# Side-chain changes in a minibinder against a dienelactone hydrolase domain-containing protein

The target is a dienelactone hydrolase domain-containing protein from the Bacteroidota/Chlorobiota group.

Target sequence: MLGIFAVRDGWITPAKVKEFEVTMKKASKRITVKMYDADHAFANPSNPKFDKTATADAHKHVVEFLKKYLAS

Starting binder sequence: QRPTVYVLLPALYDPKRDNEEALRQFRAALRENGLEGRVDVALVPWRDAPPAILADAPPPKPGIRPGEPPGVLVRARQ

Folding the sequences together gives this model.
């Protein structure tokens, strides 16, 4: 799977993301984690912390990931 | 057997803001790349998404729980 997260997320923190990643690996599941140098909800245009560049990159990364697995 | 493909995108959702435009922009990116009909997109509680992914189960029931962070879960149809 692919997870898109933020380094400064106080809600879904890097520690929670790491815990999830460890759990997935112990279950022999593939996981890719992409951490952006951004705040919680950085991909939401209504958010004062909206990061246009990180959002565009995240959309592209998700699209590329999906195309790779749906083509396989 | 084809593996189930998941994406978690909590970066889209803010419980204190309007989220319709964020979802619209994400769905537009999927549509422009021919993916909109190839995936299911759901807004789910974060704590429900990891167990569902680990079990390779259908997406959790959509919804937002007070005091809990939500996630956007994308599941590829295969």
């Amino acid at each position: 799977m692919l997870g898109i997260f933020a380094v400064r997320d106080g809600w879904i923190t890097p520690a929670k993301v790491k815990e999830f990643e460890v759990t997935m690996k112990k279950a022999s599941k593939r996981i890719t984690v992409k951490m952006y140098d951004a705040d919680h909800a950085f991909a939401n245009p209504s958010n004062p912390k909206f990061d246009k560049t990180a959002t565009a990159d995240a959309h592209k990364h998700v699209v590329e990931f999906l195309k790779k697995y749906l083509a396989s | 057997q084809r593996p189930t493909v998941y994406v978690l995108l909590p970066a889209l959702y803010d419980p204190k803001r309007d989220n319709e435009e964020a979802l619209r922009q994400f769905r537009a990116a999927l549509r422009e790349n021919g993916l909109e009909g190839r995936v299911d997109v759901a807004l789910v509680p974060w704590r429900d998404a990891p167990p569902a992914i680990l079990a390779d189960a259908p997406p959790p029931k959509p919804g937002i729980r007070p005091g809990e962070p939500p996630g956007v879960l994308v599941r590829a149809r295969q």

The first strand of the 78-residue binder pairs with target Leu2 and Ile4, and the loop after it follows the target loop from His40 to Pro48. On one side of this pairing, the binder's first helix meets target His59, Val62, Val63 and Lys67. On the other, its second helix covers target Phe5, Ile12, Phe20 and Met24.

All structures and outcomes described here come from computation, and none has been measured. Each trial is compared with the parent sequence, meaning the best design up to that point.

## 1. Binder positions 6, 35 and 50

The binder receives phenylalanine in place of Tyr6, valine in place of Leu35 and valine in place of Pro50. Tyr6 pairs with target Leu2, Leu35 lies against target Val63, Leu66 and Lys67, and Pro50 touches target Phe20.

The design ranks about level with the parent sequence, which is retained. The Leu2 and Phe20 contacts persist, while Val35 trades target Val63 and Leu66 for Leu70. These modest hydrophobic exchanges seem tolerated together.

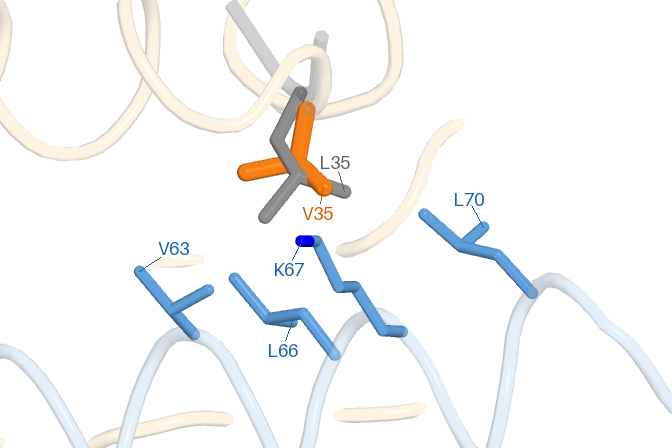
Valine in place of binder Leu35 beside target Val63, Leu66, Lys67 and Leu70, with the old side chain gray, the new one orange and target residues blue. Throughout, dashed lines are the polar contacts of just the one model drawn; the description keeps to bonds found in a majority of the models.

## 2. Binder positions 5, 25 and 50

This trial puts proline in place of Val5, alanine in place of Gln25 and glutamate in place of Pro50. Val5 rests on target Phe65 and Tyr69, Gln25 grazes target Pro45 and His59, and Pro50 meets target Phe20.

The predicted effect is neutral, and the parent sequence stays. Binder Pro5 and Glu50 keep their predecessors' aromatic partners, and Gln25 had little contact to lose, which may explain the indifference.

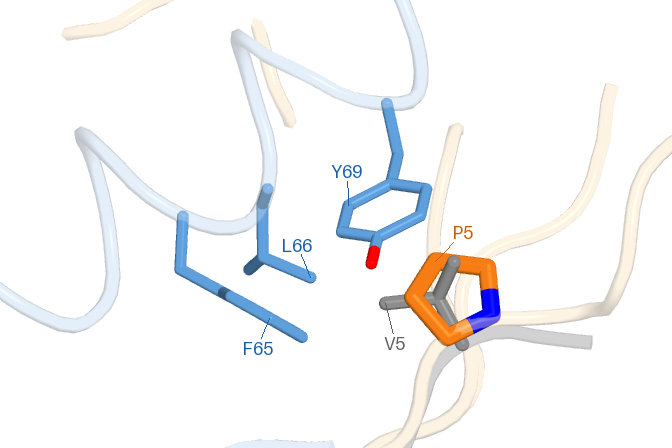
Proline in place of binder Val5, with target Phe65, Leu66 and Tyr69.

## 3. Binder positions 4, 10 and 70

The changes are aspartate in place of Thr4, alanine in place of Pro10 and alanine in place of Pro70. Thr4 has no stable partner. Pro10, just past the first strand, touches target Phe5 and Ile12, and Pro70 only brushes the latter.

This design ranks far higher and becomes the parent sequence. Binder Ala10 keeps both contacts and adds a backbone hydrogen bond to target Ile4. Alanine has the amide hydrogen that proline lacks, so extended strand pairing is a plausible cause, although the change is not tested alone.

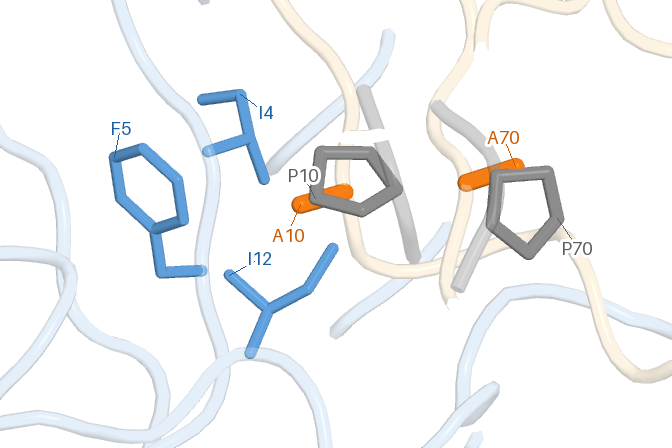
Alanine in place of binder Pro10 and Pro70, with target Ile4, Phe5 and Ile12.

## 4. Binder positions 8, 18 and 25

Here the binder carries phenylalanine in place of Leu8, serine in place of Asp18 and glutamate in place of Gln25. Leu8 pairs with target Leu2 and Ile4 and touches target Phe5. The Asp18 backbone bonds to target Ser46, and Gln25 skims target Pro45.

The combination is predicted to weaken binding and is dropped. Binder Phe8 reaches target Ile12 as Ala10 loses it, Ser18 bonds to target Asn44 instead, and Glu25 stays peripheral. These contacts do not explain the decline.

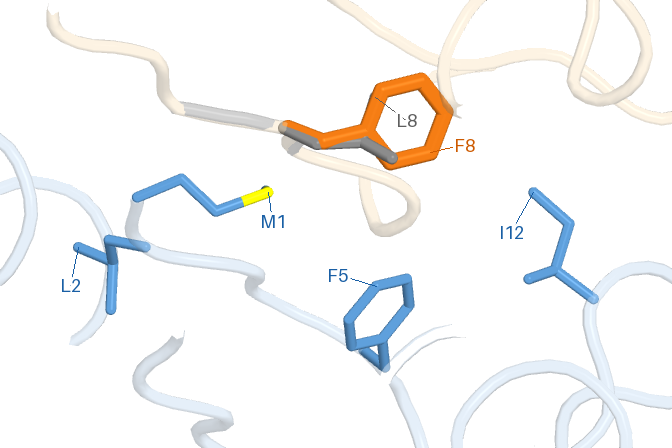
Phenylalanine in place of binder Leu8, with target Met1, Leu2, Phe5 and Ile12.

## 5. Binder positions 10, 11 and 46

The trial introduces lysine in place of Ala10, tryptophan in place of Ala11 and methionine in place of Trp46. Ala10 bonds to target Ile4, Ala11 pairs with target Phe42 and Ala43, and Trp46 spans target Phe5, Ile12, Lys16 and Phe20.

The predicted effect is strongly negative, so the parent sequence stands. Binder Lys10 forms a salt bridge with target Asp9, and Trp11 reaches target Ile4, Ala58 and His59. However, the backbone bond at position 10 disappears and Met46 retains only target Ile12, losses that probably outweigh the additions.

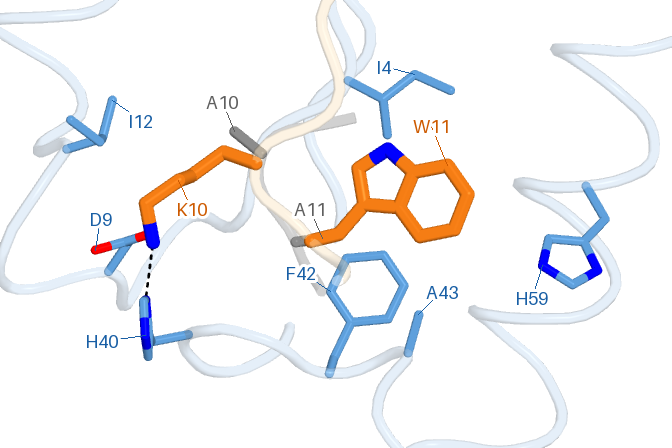
Tryptophan in place of binder Ala11 and lysine in place of Ala10, with target Ile4, Asp9, Ile12, His40, Phe42, Ala43 and His59.

## 6. Binder positions 10, 14 and 35

The binder takes histidine in place of Ala10, proline in place of Asp14 and asparagine in place of Leu35. Ala10 extends the pairing with target Ile4, Asp14 lightly meets target His40, Ala41 and Asn44, and Leu35 covers target Val63, Leu66 and Lys67.

The variant ranks far lower and is discarded. The binder shifts, with His10 moving to target His40 and Ala41, Pro14 making no stable contact and Asn35 scarcely reaching the helix. Bulk at position 10 and polarity at position 35 could both contribute.

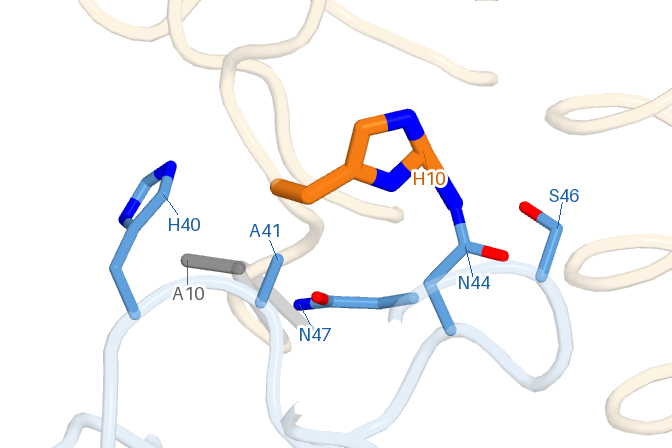
Histidine in place of binder Ala10, with the old binder laid onto the new pose, near target His40, Ala41, Asn44, Ser46 and Asn47.

## 7. Binder positions 18, 33 and 50

This variant has proline in place of Asp18, alanine in place of Asn33 and leucine in place of Pro50. Asp18 bonds to target Ser46, Asn33 touches target Val63 and hydrogen-bonds to target Lys67, and Pro50 meets target Phe20.

It ranks lower than the parent sequence, which remains. Binder Pro18 bonds to target Asn44, and Ala33 loses target Lys67. Leu50 gains target Thr23 and Met24 just as binder Leu54 loses them, suggesting that the larger side chain merely displaces a neighbour.

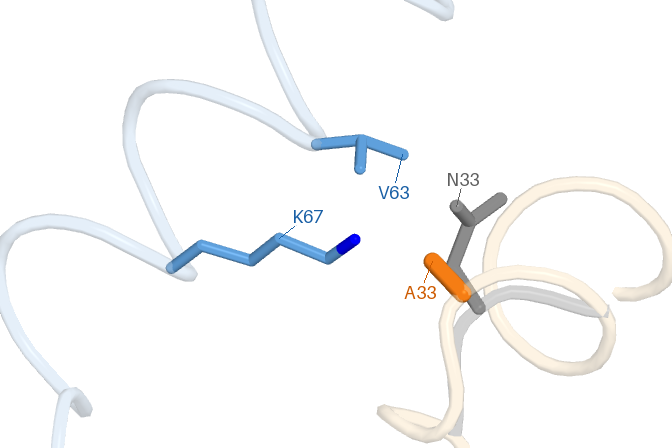
Alanine in place of binder Asn33, with target Val63 and Lys67.

## 8. Binder positions 18, 46 and 50

Proline in place of Asp18 and leucine in place of Pro50 now accompany leucine in place of Trp46. The original residues meet, respectively, target Ser46, target Phe20 and the target patch of Phe5, Ile12, Lys16 and Phe20.

The predicted effect is negative, and nothing is kept. Binder Leu46, like methionine earlier, touches only target Ile12, so a broad ring seems necessary to span the patch. The changes shared with trial 7 may also carry a cost.

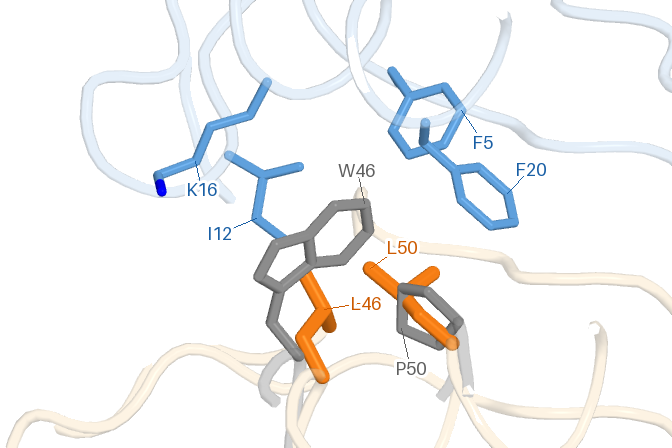
Leucine in place of binder Trp46 and Pro50, with target Phe5, Ile12, Lys16 and Phe20.

## 9. Binder positions 8, 11 and 50

The changes are phenylalanine in place of Leu8, proline in place of Ala11 and valine in place of Pro50. Leu8 touches target Phe5, Ala11 pairs with target Phe42 and Ala43, and Pro50 rests on target Phe20.

Together they are predicted to strengthen binding, giving a new parent sequence. Binder Phe8 adds target Ile12, Val50 keeps target Phe20, and Pro11 adds target Ile4 and Phe5 without losing its backbone bonds. Proline may fill the space and stiffen the loop. It is the only change not already seen in a level or lower-ranking design, though it is not isolated.

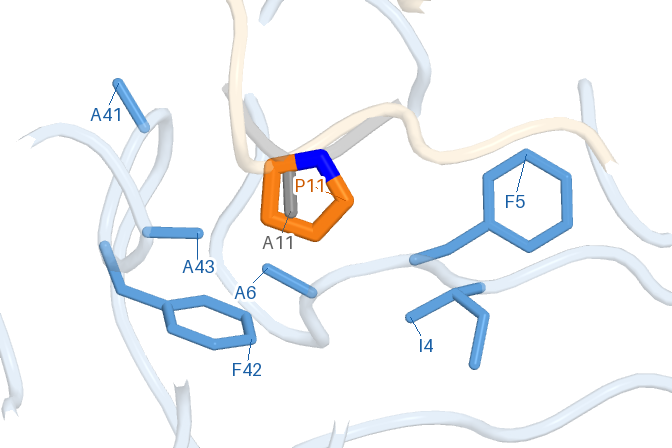
Proline in place of binder Ala11, with target Ile4, Phe5, Ala6, Ala41, Phe42 and Ala43.

## 10. Binder positions 26, 69 and 76

The binder receives aspartate in place of Phe26, alanine in place of Pro69 and proline in place of Ala76. Phe26 lies against target His59 and Val62, Pro69 against target Trp11 and Ile12, and Ala76 against target Leu70.

The design ranks far lower and is set aside. Binder Ala69 and Pro76 keep their partners, whereas Asp26 exchanges its packing for a hydrogen bond to target His59. Lost hydrophobic cover is a likely cost, and proline may also disturb the binder's third strand.

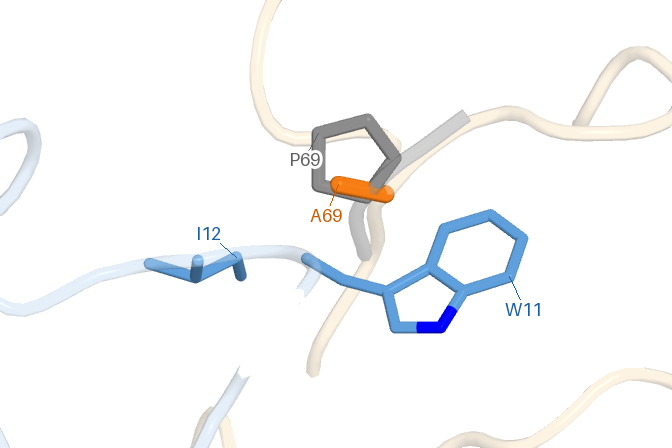
Alanine in place of binder Pro69, with target Trp11 and Ile12.

## 11. Binder positions 11, 25 and 53

This trial puts leucine in place of Pro11, tryptophan in place of Gln25 and alanine in place of Ile53. Pro11 sits among target Ile4, Phe5 and Phe42, Gln25 grazes target Pro45 and His59, and Ile53 touches target Met1, Phe20 and Met24.

A large weakening of binding is predicted, leaving the parent sequence unchanged. Binder Leu11 and Ala53 keep the same partners, and Trp25 settles against target Pro45 and Phe50. Binder Asp14 loses target Ala41 and Asn44, perhaps because the loop rearranges without proline, but the contacts give no firm explanation.

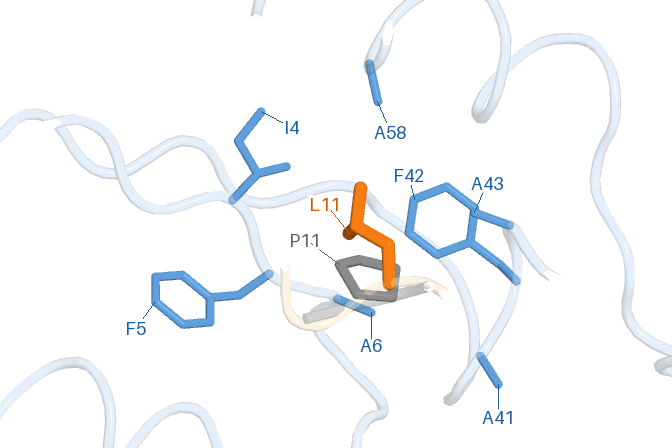
Leucine in place of binder Pro11, with target Ile4, Phe5, Ala6, Ala41, Phe42, Ala43 and Ala58.

## 12. Binder positions 8, 14 and 50

The variant carries asparagine in place of Phe8, asparagine in place of Asp14 and threonine in place of Val50. Phe8 covers target Phe5 and Ile12, Asp14 meets target Ala41 and Asn44, and Val50 touches target Phe20.

The predicted effect is strongly negative, and the changes are dropped. Binder Asn8 keeps the strand pairing but loses target Ile12, Asn14 has no stable partner, and Thr50 moves to target Met24. A small polar amide probably suits the hydrophobic surface at position 8 poorly.

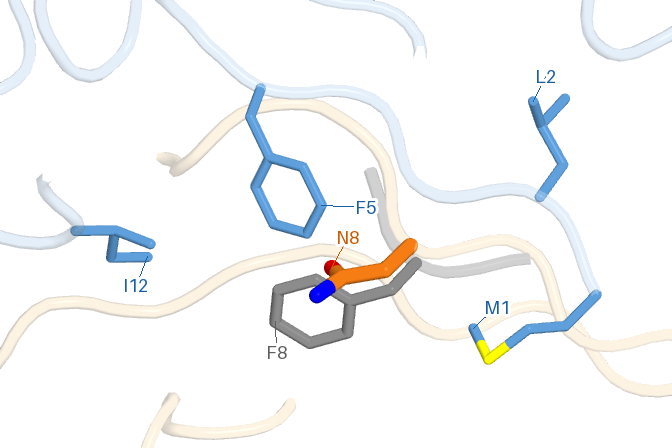
Asparagine in place of binder Phe8, with target Met1, Leu2, Phe5 and Ile12.

## 13. Binder positions 8, 56 and 68

Here the binder has tryptophan in place of Phe8, serine in place of Asp56 and lysine in place of Glu68. Phe8 contacts target Phe5 and Ile12, while Asp56 and Glu68 only brush target Lys29 and Trp11, respectively.

It ranks far below the parent sequence, which is kept. Binder Trp8 preserves the old contacts, Ser56 hydrogen-bonds to target Lys29, and Lys68 remains marginal. Crowding by the larger ring or the loss of negative charge might be responsible, but the contacts do not settle this.

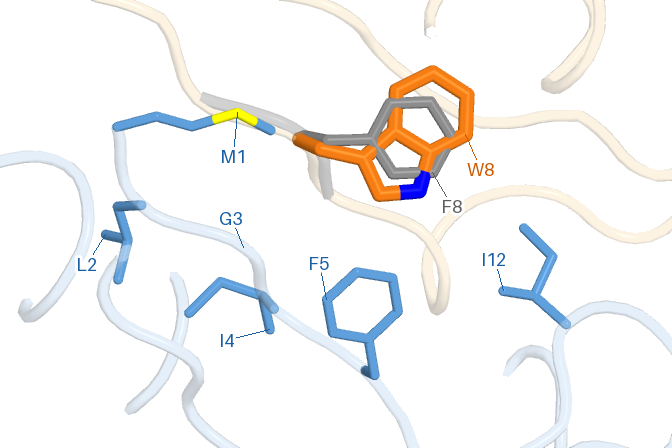
Tryptophan in place of binder Phe8, with target Met1, Leu2, Gly3, Ile4, Phe5 and Ile12.

## 14. Binder positions 6, 26 and 56

The changes are serine in place of Tyr6, valine in place of Phe26 and serine in place of Asp56. Tyr6 pairs with target Leu2, Phe26 covers target His59 and Val62, and Asp56 skims target Lys29.

This set is predicted to weaken binding greatly and is not adopted. Binder Ser6 keeps the pairing, Ser56 has no stable contact, and Val26 hardly reaches target His59. Together with trial 10, this suggests that position 26 needs size as well as hydrophobicity.

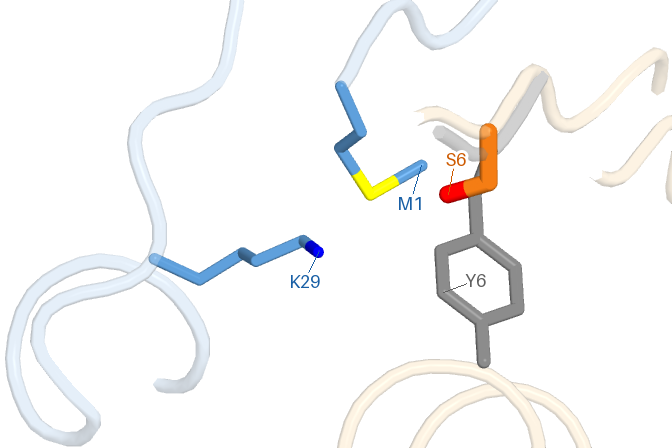
Serine in place of binder Tyr6, with target Met1 and Lys29.

## 15. Binder positions 43, 50 and 63

The binder takes valine in place of Leu43, glutamate in place of Val50 and proline in place of Gly63. Only Val50 has a stable partner, target Phe20.

The design ranks lower, so the parent sequence continues. Binder Glu50 touches target Phe20 and Thr23, and the other new residues remain out of contact. Because the same glutamate appears in the neutral trial 2, the cost may lie within the binder's own fold.

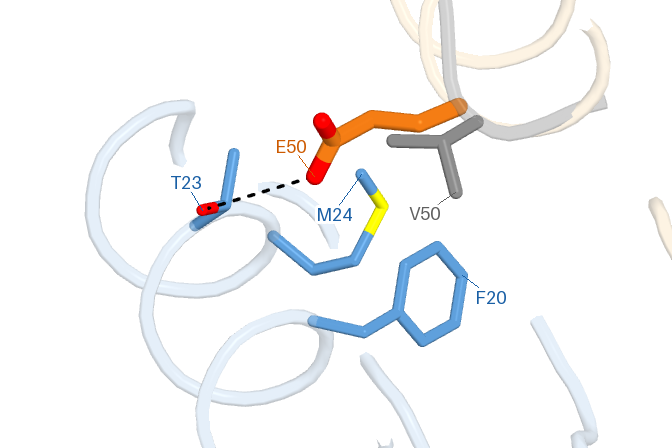
Glutamate in place of binder Val50, with target Phe20, Thr23 and Met24.

## 16. Binder positions 8, 14 and 38

The trial introduces arginine in place of Phe8, glutamine in place of Asp14 and lysine in place of Arg38. Phe8 pairs with target Leu2 and Ile4, Asp14 meets target Ala41 and Asn44, and Arg38 hydrogen-bonds to the backbone of target Leu70.

The predicted effect is large and negative, and the variant is discarded. The binder changes pose: Arg8 forms a salt bridge with target Asp9 but loses the Leu2 pairing, Gln14 has no stable partner, and Lys38 only grazes target Leu70. The salt bridge appears to be a poor exchange for these anchors.

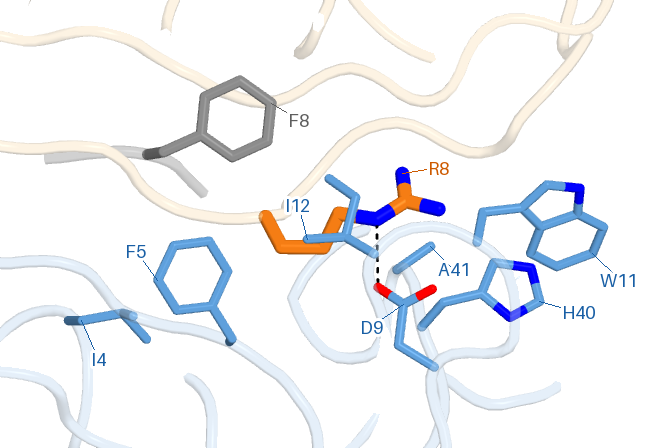
Arginine in place of binder Phe8, with the old binder laid onto the new pose, near target Ile4, Phe5, Asp9, Trp11, Ile12, His40 and Ala41.

## 17. Binder positions 8, 10 and 11

This variant has leucine in place of Phe8, proline in place of Ala10 and alanine in place of Pro11, as in the starting binder. Phe8 touches target Phe5 and Ile12, Ala10 bonds to target Ile4, and Pro11 contacts target Ile4, Phe5 and Phe42.

It ranks far lower, and the parent sequence holds. Binder Leu8 keeps only its backbone pairing, Pro10 cannot donate the hydrogen bond, and Ala11 loses target Ile4 and Phe5. This segment as a whole therefore probably accounts for much of the earlier gains.

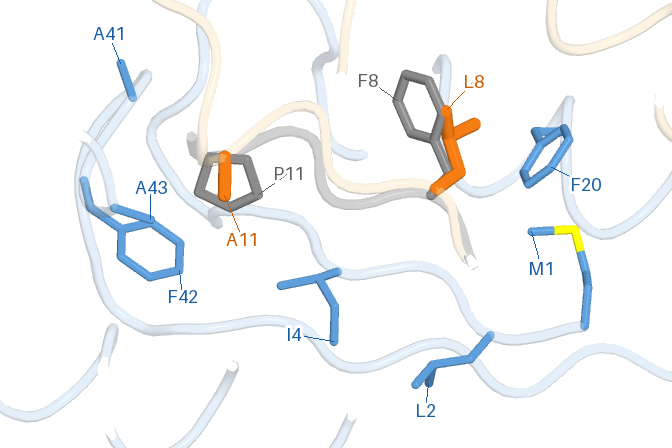
Alanine in place of binder Pro11 and leucine in place of Phe8, with target Met1, Leu2, Ile4, Phe20, Ala41, Phe42 and Ala43.

## 18. Binder positions 18, 29 and 53

The binder receives serine in place of Asp18, valine in place of Ala29 and alanine in place of Ile53. Asp18 bonds through its backbone to target Asn44, Ala29 touches target His59, and Ile53 meets target Met1, Phe20 and Met24.

The design ranks higher and becomes the parent sequence. Each new residue keeps its predecessor's partners. Elsewhere, binder Val5 moves to target Met1, while Tyr6 gains target Leu66 and Tyr69. Valine may fit more snugly against His59, but no single change can be credited. Ser18 and Ala53 also occur in lower-ranking designs, where their companions may have been the cause.

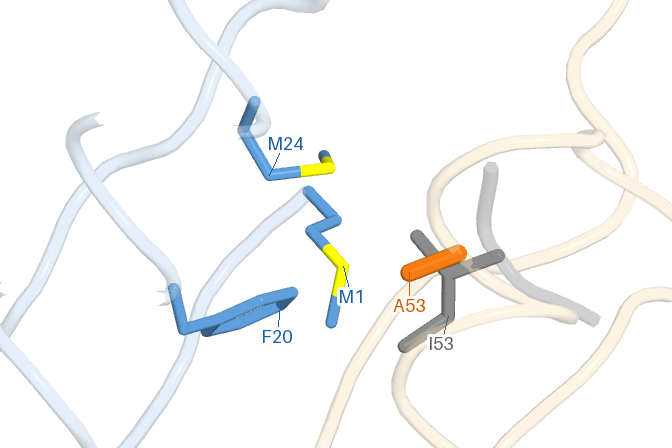
Alanine in place of binder Ile53, with target Met1, Phe20 and Met24.

## The resulting design and the target's preferences

The best design combines the changes from trials 3, 9 and 18. It ranks far higher than the starting binder, and its interface is predicted with confidence.

Final binder sequence: QRPDVYVFLAPLYDPKRSNEEALRQFRAVLRENGLEGRVDVALVPWRDAVPAALADAPPPKPGIRPGEPAGVLVRARQ

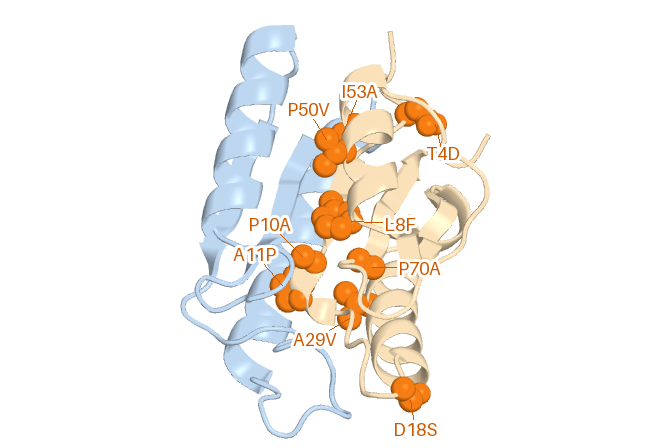
The whole final complex, with the target pale blue, the binder pale orange and side chains that differ from the start shown as orange spheres.

Because changes are always made in groups, the preferences at single positions remain inferences. The predictions favor, above all, a binder strand paired with target Leu2 and Ile4, followed by a loop bonded to target Phe42, Ala43 and Asn44. Within that binder segment they favor phenylalanine at 8 against target Phe5 and Ile12, a small residue with a free amide hydrogen at 10, proline at 11 and aspartate at 14.

On the flanks, they favor large aromatic side chains: binder Trp46 across target Phe5, Ile12 and Phe20, and binder Phe26 against target His59 and Val62. Binder Asn33, Leu35 and Arg38 hold the rest of that target helix in the best design, and compact hydrophobic residues serve at binder positions 29, 50 and 53.

The predictions disfavor proline or bulk at binder position 10, polar or oversized residues at 8, and smaller side chains at 26 and 46. They also argue against seeking a salt bridge with target Asp9 at the expense of backbone pairing.